A single lysine on a target helix is the most distinctive feature of this site: three glutamates of the antibody form salt bridges with it. The target is a YraN family protein from Marinomonas, and the binder is an antibody Fv made of a VH and a VL domain. Every structure and outcome below is computed, none measured: a structure prediction model judges the interface after each sequence change, and the effect is inferred from that.

Target: MQRKQAQTNDLPLKKTIGNQAEKLAKLFLENENLTFIENNFLCQFGEIDLIFTDSNSIIFVEVRYRSSKSRGSAAESITLSKQRKVSKSAQYWLKKQQLELSPIRFDAILFDGEVSINNLNWIKAIF

Starting Fv, VH then VL: VH: EVQLQESGAELMKPGASVKISCKATGYKYDSNDVEWIKQRPGHSLEWIGEIASGLGKRYYNEKVKGKVTFTADASSNTAYMQLSSLTSEDSAVYYCAREELDDIYWGQGTTLTVSS VL: DIELTQSPATLSVTPGDSVSLSCRASQSVQNDLHWYQQKSHESPRLLIKYASESASGIPSRFSGSGSGTDFTLSINSVETEDFGVYFCQQDDYEYATFGGGTKLDIK

Predicted complex (target, then binder):
């Protein structure tokens, strides 16, 4: 459960970078013709960064930022624990929206290095 | 309230395969996930993995890759875990569990004994 | 893997005593640390979730504290039904892991 984590402690710097990453990811996905639904959905199971739809599916998007230099480092930070929390949160969100039968997809927007379009990698159906 | 009923105790020989079931009854679910946990005698609990059948997702602990397979039958609200190529190290109690918003619910456990 | 180290391994007490059980994580798990009780031949029962939140129906004598790497389960005035094994569990990183347990025995 992450009911007050994102905004209560740490600090402005870390929050600011995460907010910039989410904003850029949202703009990028809108430019790719996805329709924004909601951001920062929080429930006792976990948190979902961004929720979009295309013409057919609900797309749950994880936004990650890593300063690591190794290939795929940001993707490796999406552990089984995180995947399971996102999955449970998505199921709960779908139930609240009465969309349980909708096709779904889990995507990631990963930034390796600075938060910029040049460092953005969009991985569809990452899990 | 959630109730999880597991299949009964199993006595198996090395090399065999077994399928343990977990039937859920009694309600609405905040998620459709069924988790599986192993406990060898005198040891702690070990998370095996999870099936989110409503999403078509299966999550396995890397340590059990190739040993364990999850399936489910939505019409009967039953999840299954199959263990293959059994060894004495597979002798344990196996629990299923389901996390809801307010609590986590556990099956009664299935005792698996693998003896030569 | 995140390792959870529980201490002591066994704690012998008289009913009425107050006790503290320790769980230490090898790296921060933030507040994603939970406590279970397991009595002989029973399934685990959730006591405390997210370090300090009491699960439904848990007596108020059970409480949890801590964050990051150091966590404590406190039992004020142990009752005879409290004897059993207590496990901590994290699910913040990689996959869920459990501590080795603390056995609470009657002295």

Residues are numbered sequentially along each chain, not by an antibody scheme. The lysine is target K88, and the glutamates are VH E35, E50 and E99. Around it the target's helix surface is strongly basic, with R84, K85 and K95 close by. Greasy patches sit beside the charge: target F45 in a loop, and I104 and F106 on strands. VH covers most of this, with L55 on the strand patch and Y59 over L80, Q83 and R84. VL holds the start of the helix, where D32 pairs with K85, D91 with R84, and the third CDR loop hydrogen-bonds around T79 to S81.

Each round changes the best design so far, called the baseline.

**Round 1: VL A96V**

The mutation is VL A96V, in CDR-L3. A96 is a small residue that only grazes target S81 and R84.

Note: A96V is expected to weaken the complex with the target severely. The baseline stays as it is.

The model gives no trustworthy placement for V96, so its contacts can't be read. A likely reason is size: valine is bulkier than alanine, and this tight stretch of the loop may not have room for it.

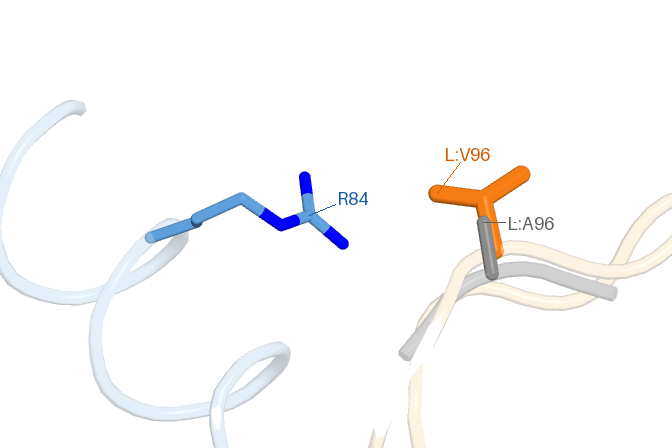
Close-up of VL A96V near target R84, with the old side chain in gray, the new one in orange and the target's residues in blue. Dashes in these pictures mark polar contacts in a single prediction; the discussion ignores those that don't recur across predictions.

**Round 2: VH E35D**

The mutation is VH E35D, in CDR-H1. E35 forms salt bridges with target R84 and K88.

The E35D variant is built from the baseline. Toward the target, it is predicted to be neither stronger nor weaker, so the baseline is kept.

D35 still pairs with R84 but no longer with K88. The E99 bridge to K88 goes too, while VH D33 gains one. The shorter acid is probably tolerated because other acids nearby can still answer K88's charge.

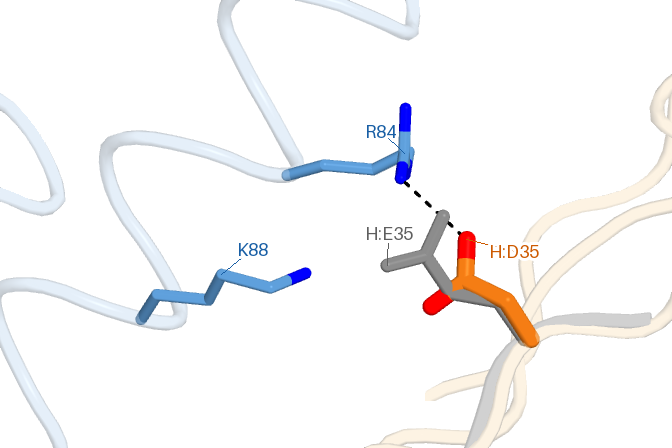
Close-up of VH E35D with target R84 and K88.

**Round 3: VH L55I**

The mutation is VH L55I, in CDR-H2. L55 rests against target S87, Q91, I104 and F106, bridging the helix and the strand patch.

If the binder undergoes L55I, its complex with the target is predicted to form more readily. I55 joins the baseline.

I55 touches the same four residues, and a few neighbouring contacts are even lost: E50 with R84, K57 with F127, Y59 with Q83. The contact list therefore doesn't explain the gain. Isoleucine's different branching may simply fit the patch better.

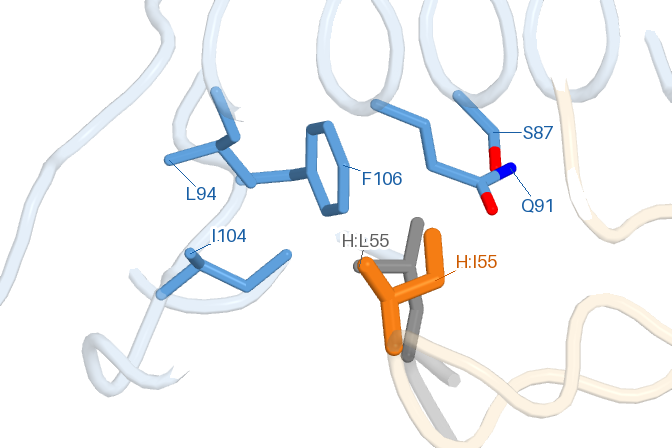
Close-up of VH L55I with target S87, Q91, L94, I104 and F106.

**Round 4: VL E94D**

The mutation is VL E94D, in CDR-L3. E94 lies along the start of the helix, and its backbone hydrogen-bonds with target T79, L80 and S81.

Swapped into the baseline, the E94D change is predicted to impair binding to the target badly. E94 stays.

No reliable pose comes back for D94, so there are no new contacts to compare. The charge is unchanged and only the length differs, which suggests that the loop depends on the longer side chain here.

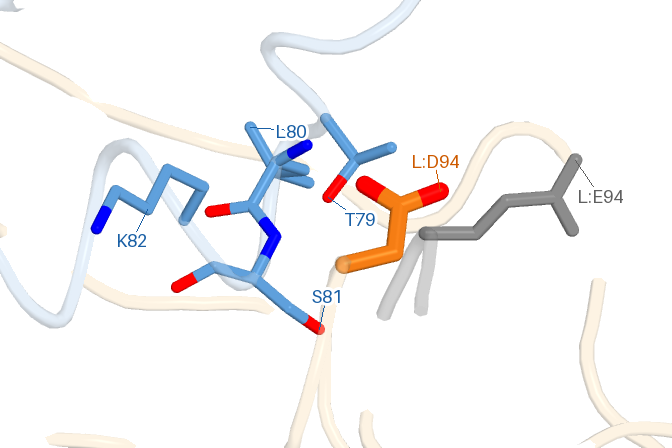
Close-up of VL E94D, laid onto the earlier design's pose, with target T79, L80, S81 and K82.

**Round 5: VH A52L with VL Y93G**

Two mutations come together: VH A52L in CDR-H2 and VL Y93G in CDR-L3. A52 comes only lightly near target S87 and Q91, while the Y93 ring lies against T79.

Affinity annotation (A52L with Y93G): a predicted improvement over the baseline. Both mutations are carried forward.

L52 now covers S87 and the K88 side chain, and the backbone of G93 hydrogen-bonds to S81. The larger greasy residue at 52 plausibly helps by covering more of the helix, but nothing here separates its share from that of G93.

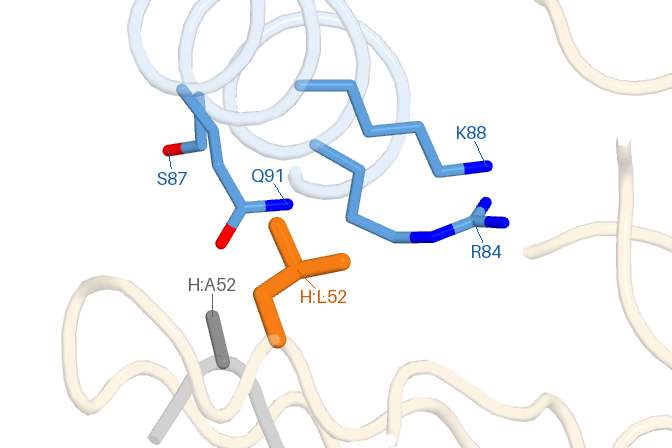
Close-up of VH A52L, one of the round's two mutations, with target R84, S87, K88 and Q91.

**Round 6: VL S28T**

The mutation is VL S28T, in CDR-L1. S28 has no lasting contact with the target.

Note: S28T is expected to leave the complex with the target essentially unchanged. The baseline stands.

T28 doesn't settle on the target either. One contact shifts elsewhere, as VH Y59 leaves Q83. A small polar residue replaces another at the edge of the site, so little was likely to change.

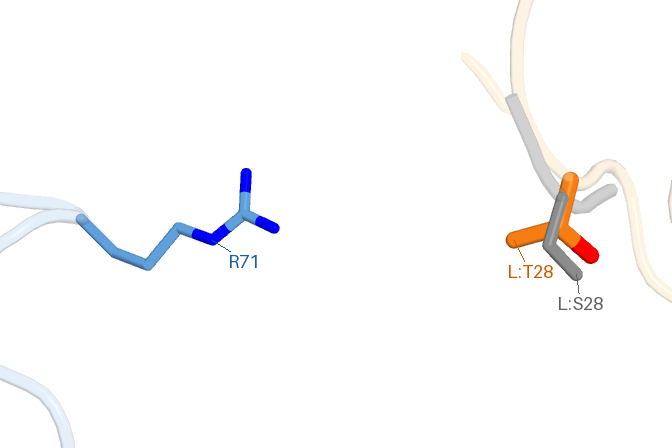
Close-up of VL S28T, with target R71 drawn.

**Round 7: VH D30E**

The mutation is VH D30E, in CDR-H1. D30 lies at the fringe, just brushing target K95.

The D30E variant is built from the baseline. Toward the target, it is predicted to be about equal, and D30 is retained.

E30 keeps the same faint touch on K95. Some greasy contacts appear elsewhere, from I55 to F106 and from L101 to F45 and Y92, without a clear benefit. The extra length seems not to bring the acid into a firm pairing with the lysine.

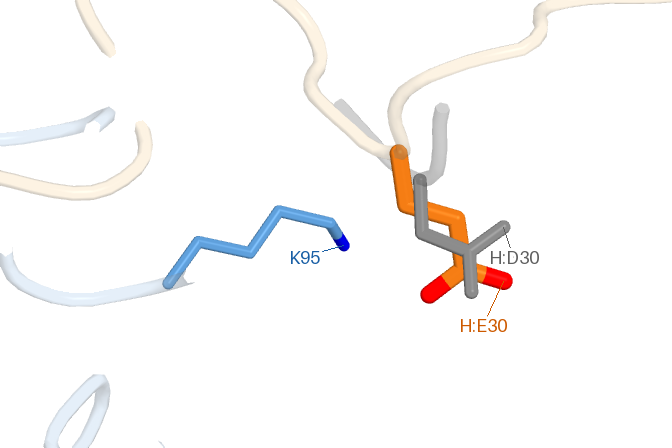
Close-up of VH D30E with target K95.

**Round 8: VL S28Y**

The mutation is VL S28Y, returning to the CDR-L1 position that has no steady partner on the target.

If the binder undergoes S28Y, its complex with the target is predicted to form about as readily. S28 remains in the baseline.

Even the large aromatic ring finds no steady contact. The one gain is a backbone hydrogen bond between VL E94 and L80. Position 28 is probably too far out for side-chain size to matter.

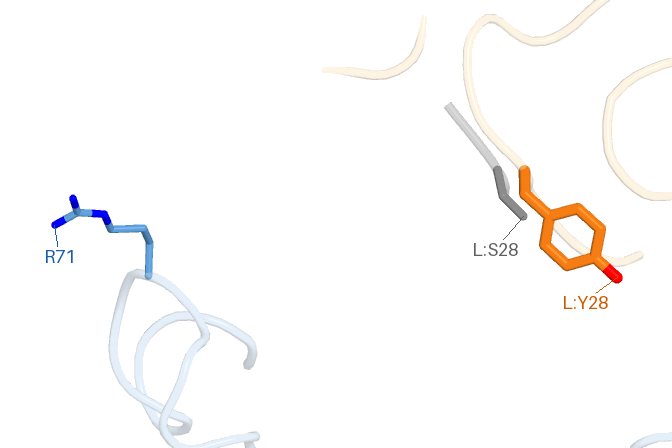
Close-up of VL S28Y, with target R71 drawn.

**Round 9: VL D92N**

The mutation is VL D92N, in CDR-L3. D92 has light contact with target T79, S81 and K85.

Swapped into the baseline, the D92N change is predicted not to alter binding to the target noticeably. D92 is kept.

N92 still grazes S81 and K85, and VH Y29 loses its contact with K95. Removing the negative charge costs little, presumably because D92 forms no salt bridge to begin with.

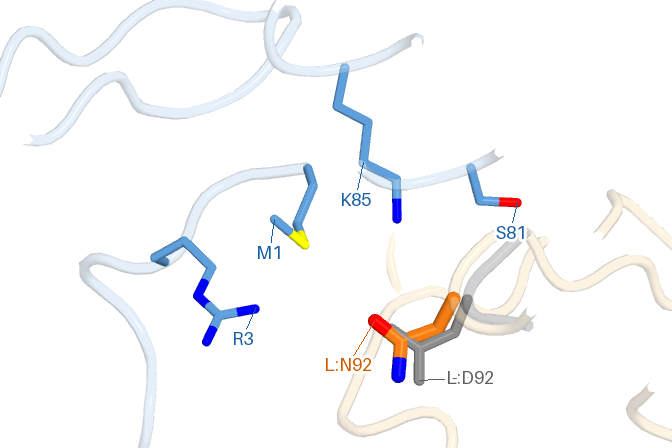
Close-up of VL D92N with target M1, R3, S81 and K85.

**Round 10: VH Y59E**

The mutation is VH Y59E, in CDR-H2. In the baseline, Y59 spreads over target L80, Q83, R84 and S87, and also hydrogen-bonds to S87.

Affinity annotation (Y59E): a large predicted decline from the baseline, which keeps Y59.

E59 touches only R84. Nearby, E35 loses its bridge to R84 and W47 its contact with L80. An acid beside an arginine looks sensible on paper, but it likely can't replace the broad aromatic surface that is lost.

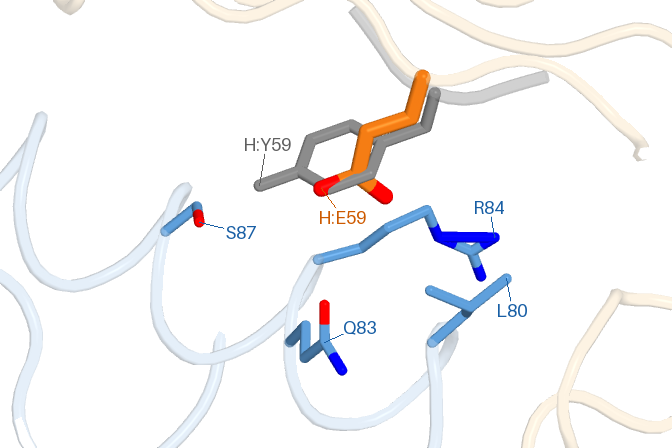
Close-up of VH Y59E with target L80, Q83, R84 and S87.

**Round 11: VH D33I**

The mutation is VH D33I, in CDR-H1. D33 hydrogen-bonds to target Q91, close to the K88 cluster.

Note: D33I is expected to strengthen the complex with the target. I33 enters the baseline.

I33 trades that hydrogen bond for contact with F45 and K88. The backbones of D30, S31 and N32 gain hydrogen bonds to K95 and Q91, although E35 loses its bridge to R84. The likely reason is that a greasy side chain suits the face of F45 better than an acid does.

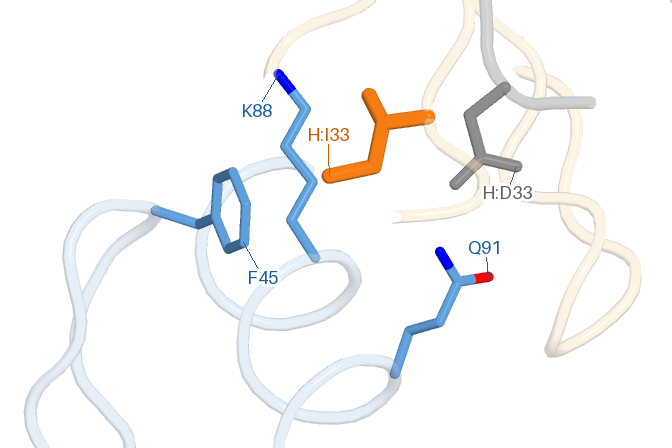
Close-up of VH D33I with target F45, K88 and Q91.

**Round 12: VH I33E with VH L52A**

Two mutations come together: VH I33E in CDR-H1 and VH L52A in CDR-H2. I33 lies against target F45 and K88, and L52 against S87 and K88.

The double variant is built from the baseline. Toward the target, it is predicted to be much the weaker binder, and both changes are dropped.

E33 keeps contact with K88 and hydrogen-bonds to Q91 but leaves F45, while A52 merely grazes Q91. The shared loss of greasy surface is a plausible cause, though the pair can't show which change matters more.

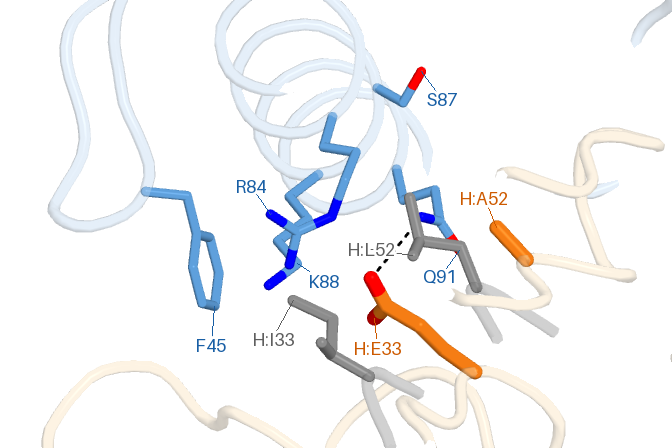
Close-up of VH I33E and L52A with target F45, R84, S87, K88 and Q91.

**Round 13: VL E53Q**

The mutation is VL E53Q, in CDR-L2. E53 lightly touches K4 in the target's N-terminal stretch.

If the binder undergoes E53Q, its complex with the target is predicted to form about as readily. The baseline keeps E53.

Q53 drifts to a light touch on Q2 and Q5, and VL Q30 now meets Q7. Losing the charge probably matters little because E53 never had a firm pairing with K4.

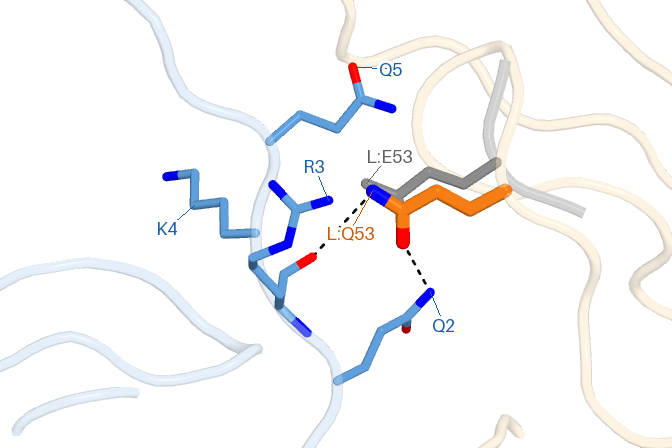
Close-up of VL E53Q with target Q2, R3, K4 and Q5.

**Round 14: VH E35Q**

The mutation is VH E35Q. In the baseline, E35 pairs with target K88 alone.

Swapped into the baseline, the E35Q change is predicted to leave binding to the target about the same. E35 stays.

Q35 has no charge, and only a faint contact with K88 survives. VH E50 and E99 still form salt bridges with that lysine, which may be why the loss is absorbed.

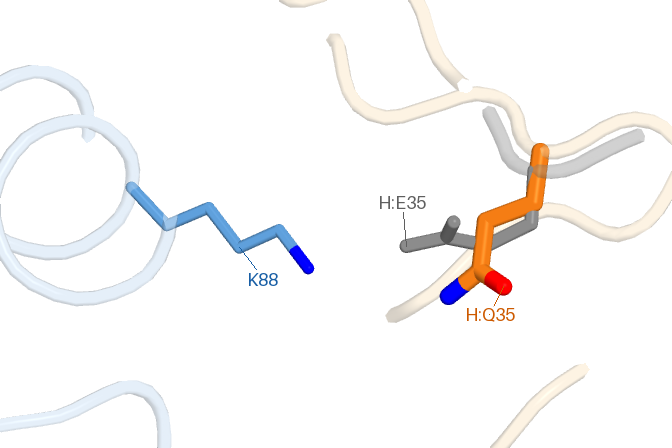
Close-up of VH E35Q with target K88.

**Round 15: VL Y95E**

The mutation is VL Y95E, in CDR-L3. Y95 makes only slight contact with target S81.

Affinity annotation (Y95E): no clear predicted departure from the baseline, so Y95 remains.

E95 leans faintly toward R84. The backbone of G93 loses its hydrogen bonds to T79 and S81, while that of D91 gains one to S81. These shifts may offset each other, since neither side chain at 95 has a firm hold.

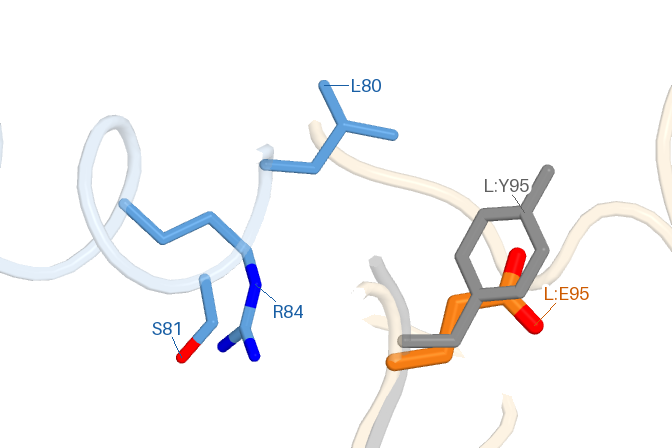
Close-up of VL Y95E with target L80, S81 and R84.

**The final design**

The best design is the one standing after round 11. It carries VH D33I, A52L and L55I with VL Y93G, and is predicted to bind far better than the start.

Final Fv, VH then VL: VH: EVQLQESGAELMKPGASVKISCKATGYKYDSNIVEWIKQRPGHSLEWIGEILSGIGKRYYNEKVKGKVTFTADASSNTAYMQLSSLTSEDSAVYYCAREELDDIYWGQGTTLTVSS VL: DIELTQSPATLSVTPGDSVSLSCRASQSVQNDLHWYQQKSHESPRLLIKYASESASGIPSRFSGSGSGTDFTLSINSVETEDFGVYFCQQDDGEYATFGGGTKLDIK

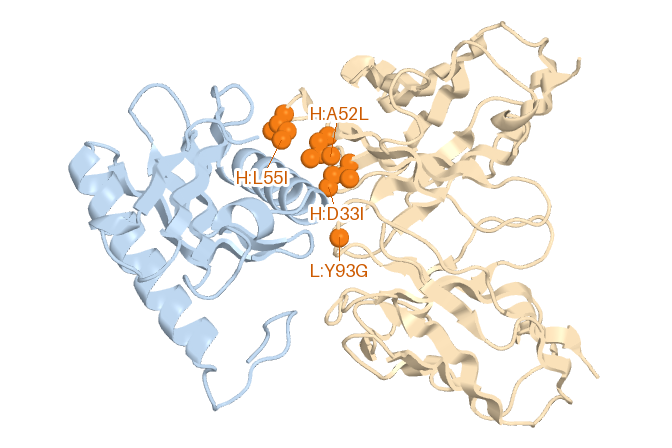
The whole final complex, with the target in pale blue, the binder in pale orange and the side chains that differ from the start as orange spheres.

**What this target wants from a binder**

The predictions favor greasy side chains from VH beside the basic helix. Position 55 wants a branched aliphatic, with isoleucine ahead of leucine against I104 and F106. Position 33 favors isoleucine over aspartate, facing F45. Leucine at 52 looks useful over S87 and K88, but it was only ever changed alongside another residue, so its own worth is unproven, as is that of glycine at VL 93. Position 59 wants tyrosine's broad ring, and glutamate there is best avoided, even with R84 so near.

Acids still suit the helix's charge: VH E50 and E99 meet K88, and VL D32 and D91 meet K85 and R84, though none of these four was tested. At VH 35 the exact acid, or even the charge, seems dispensable while its neighbours remain.

In CDR-L3, the predictions favor keeping alanine at 96 and glutamate at 94, since one slightly larger residue and one slightly shorter one are each heavily penalized. The changes tried at VH 30 and VL 28, 53, 92 and 95 make little difference, so these positions offer freedom more than affinity.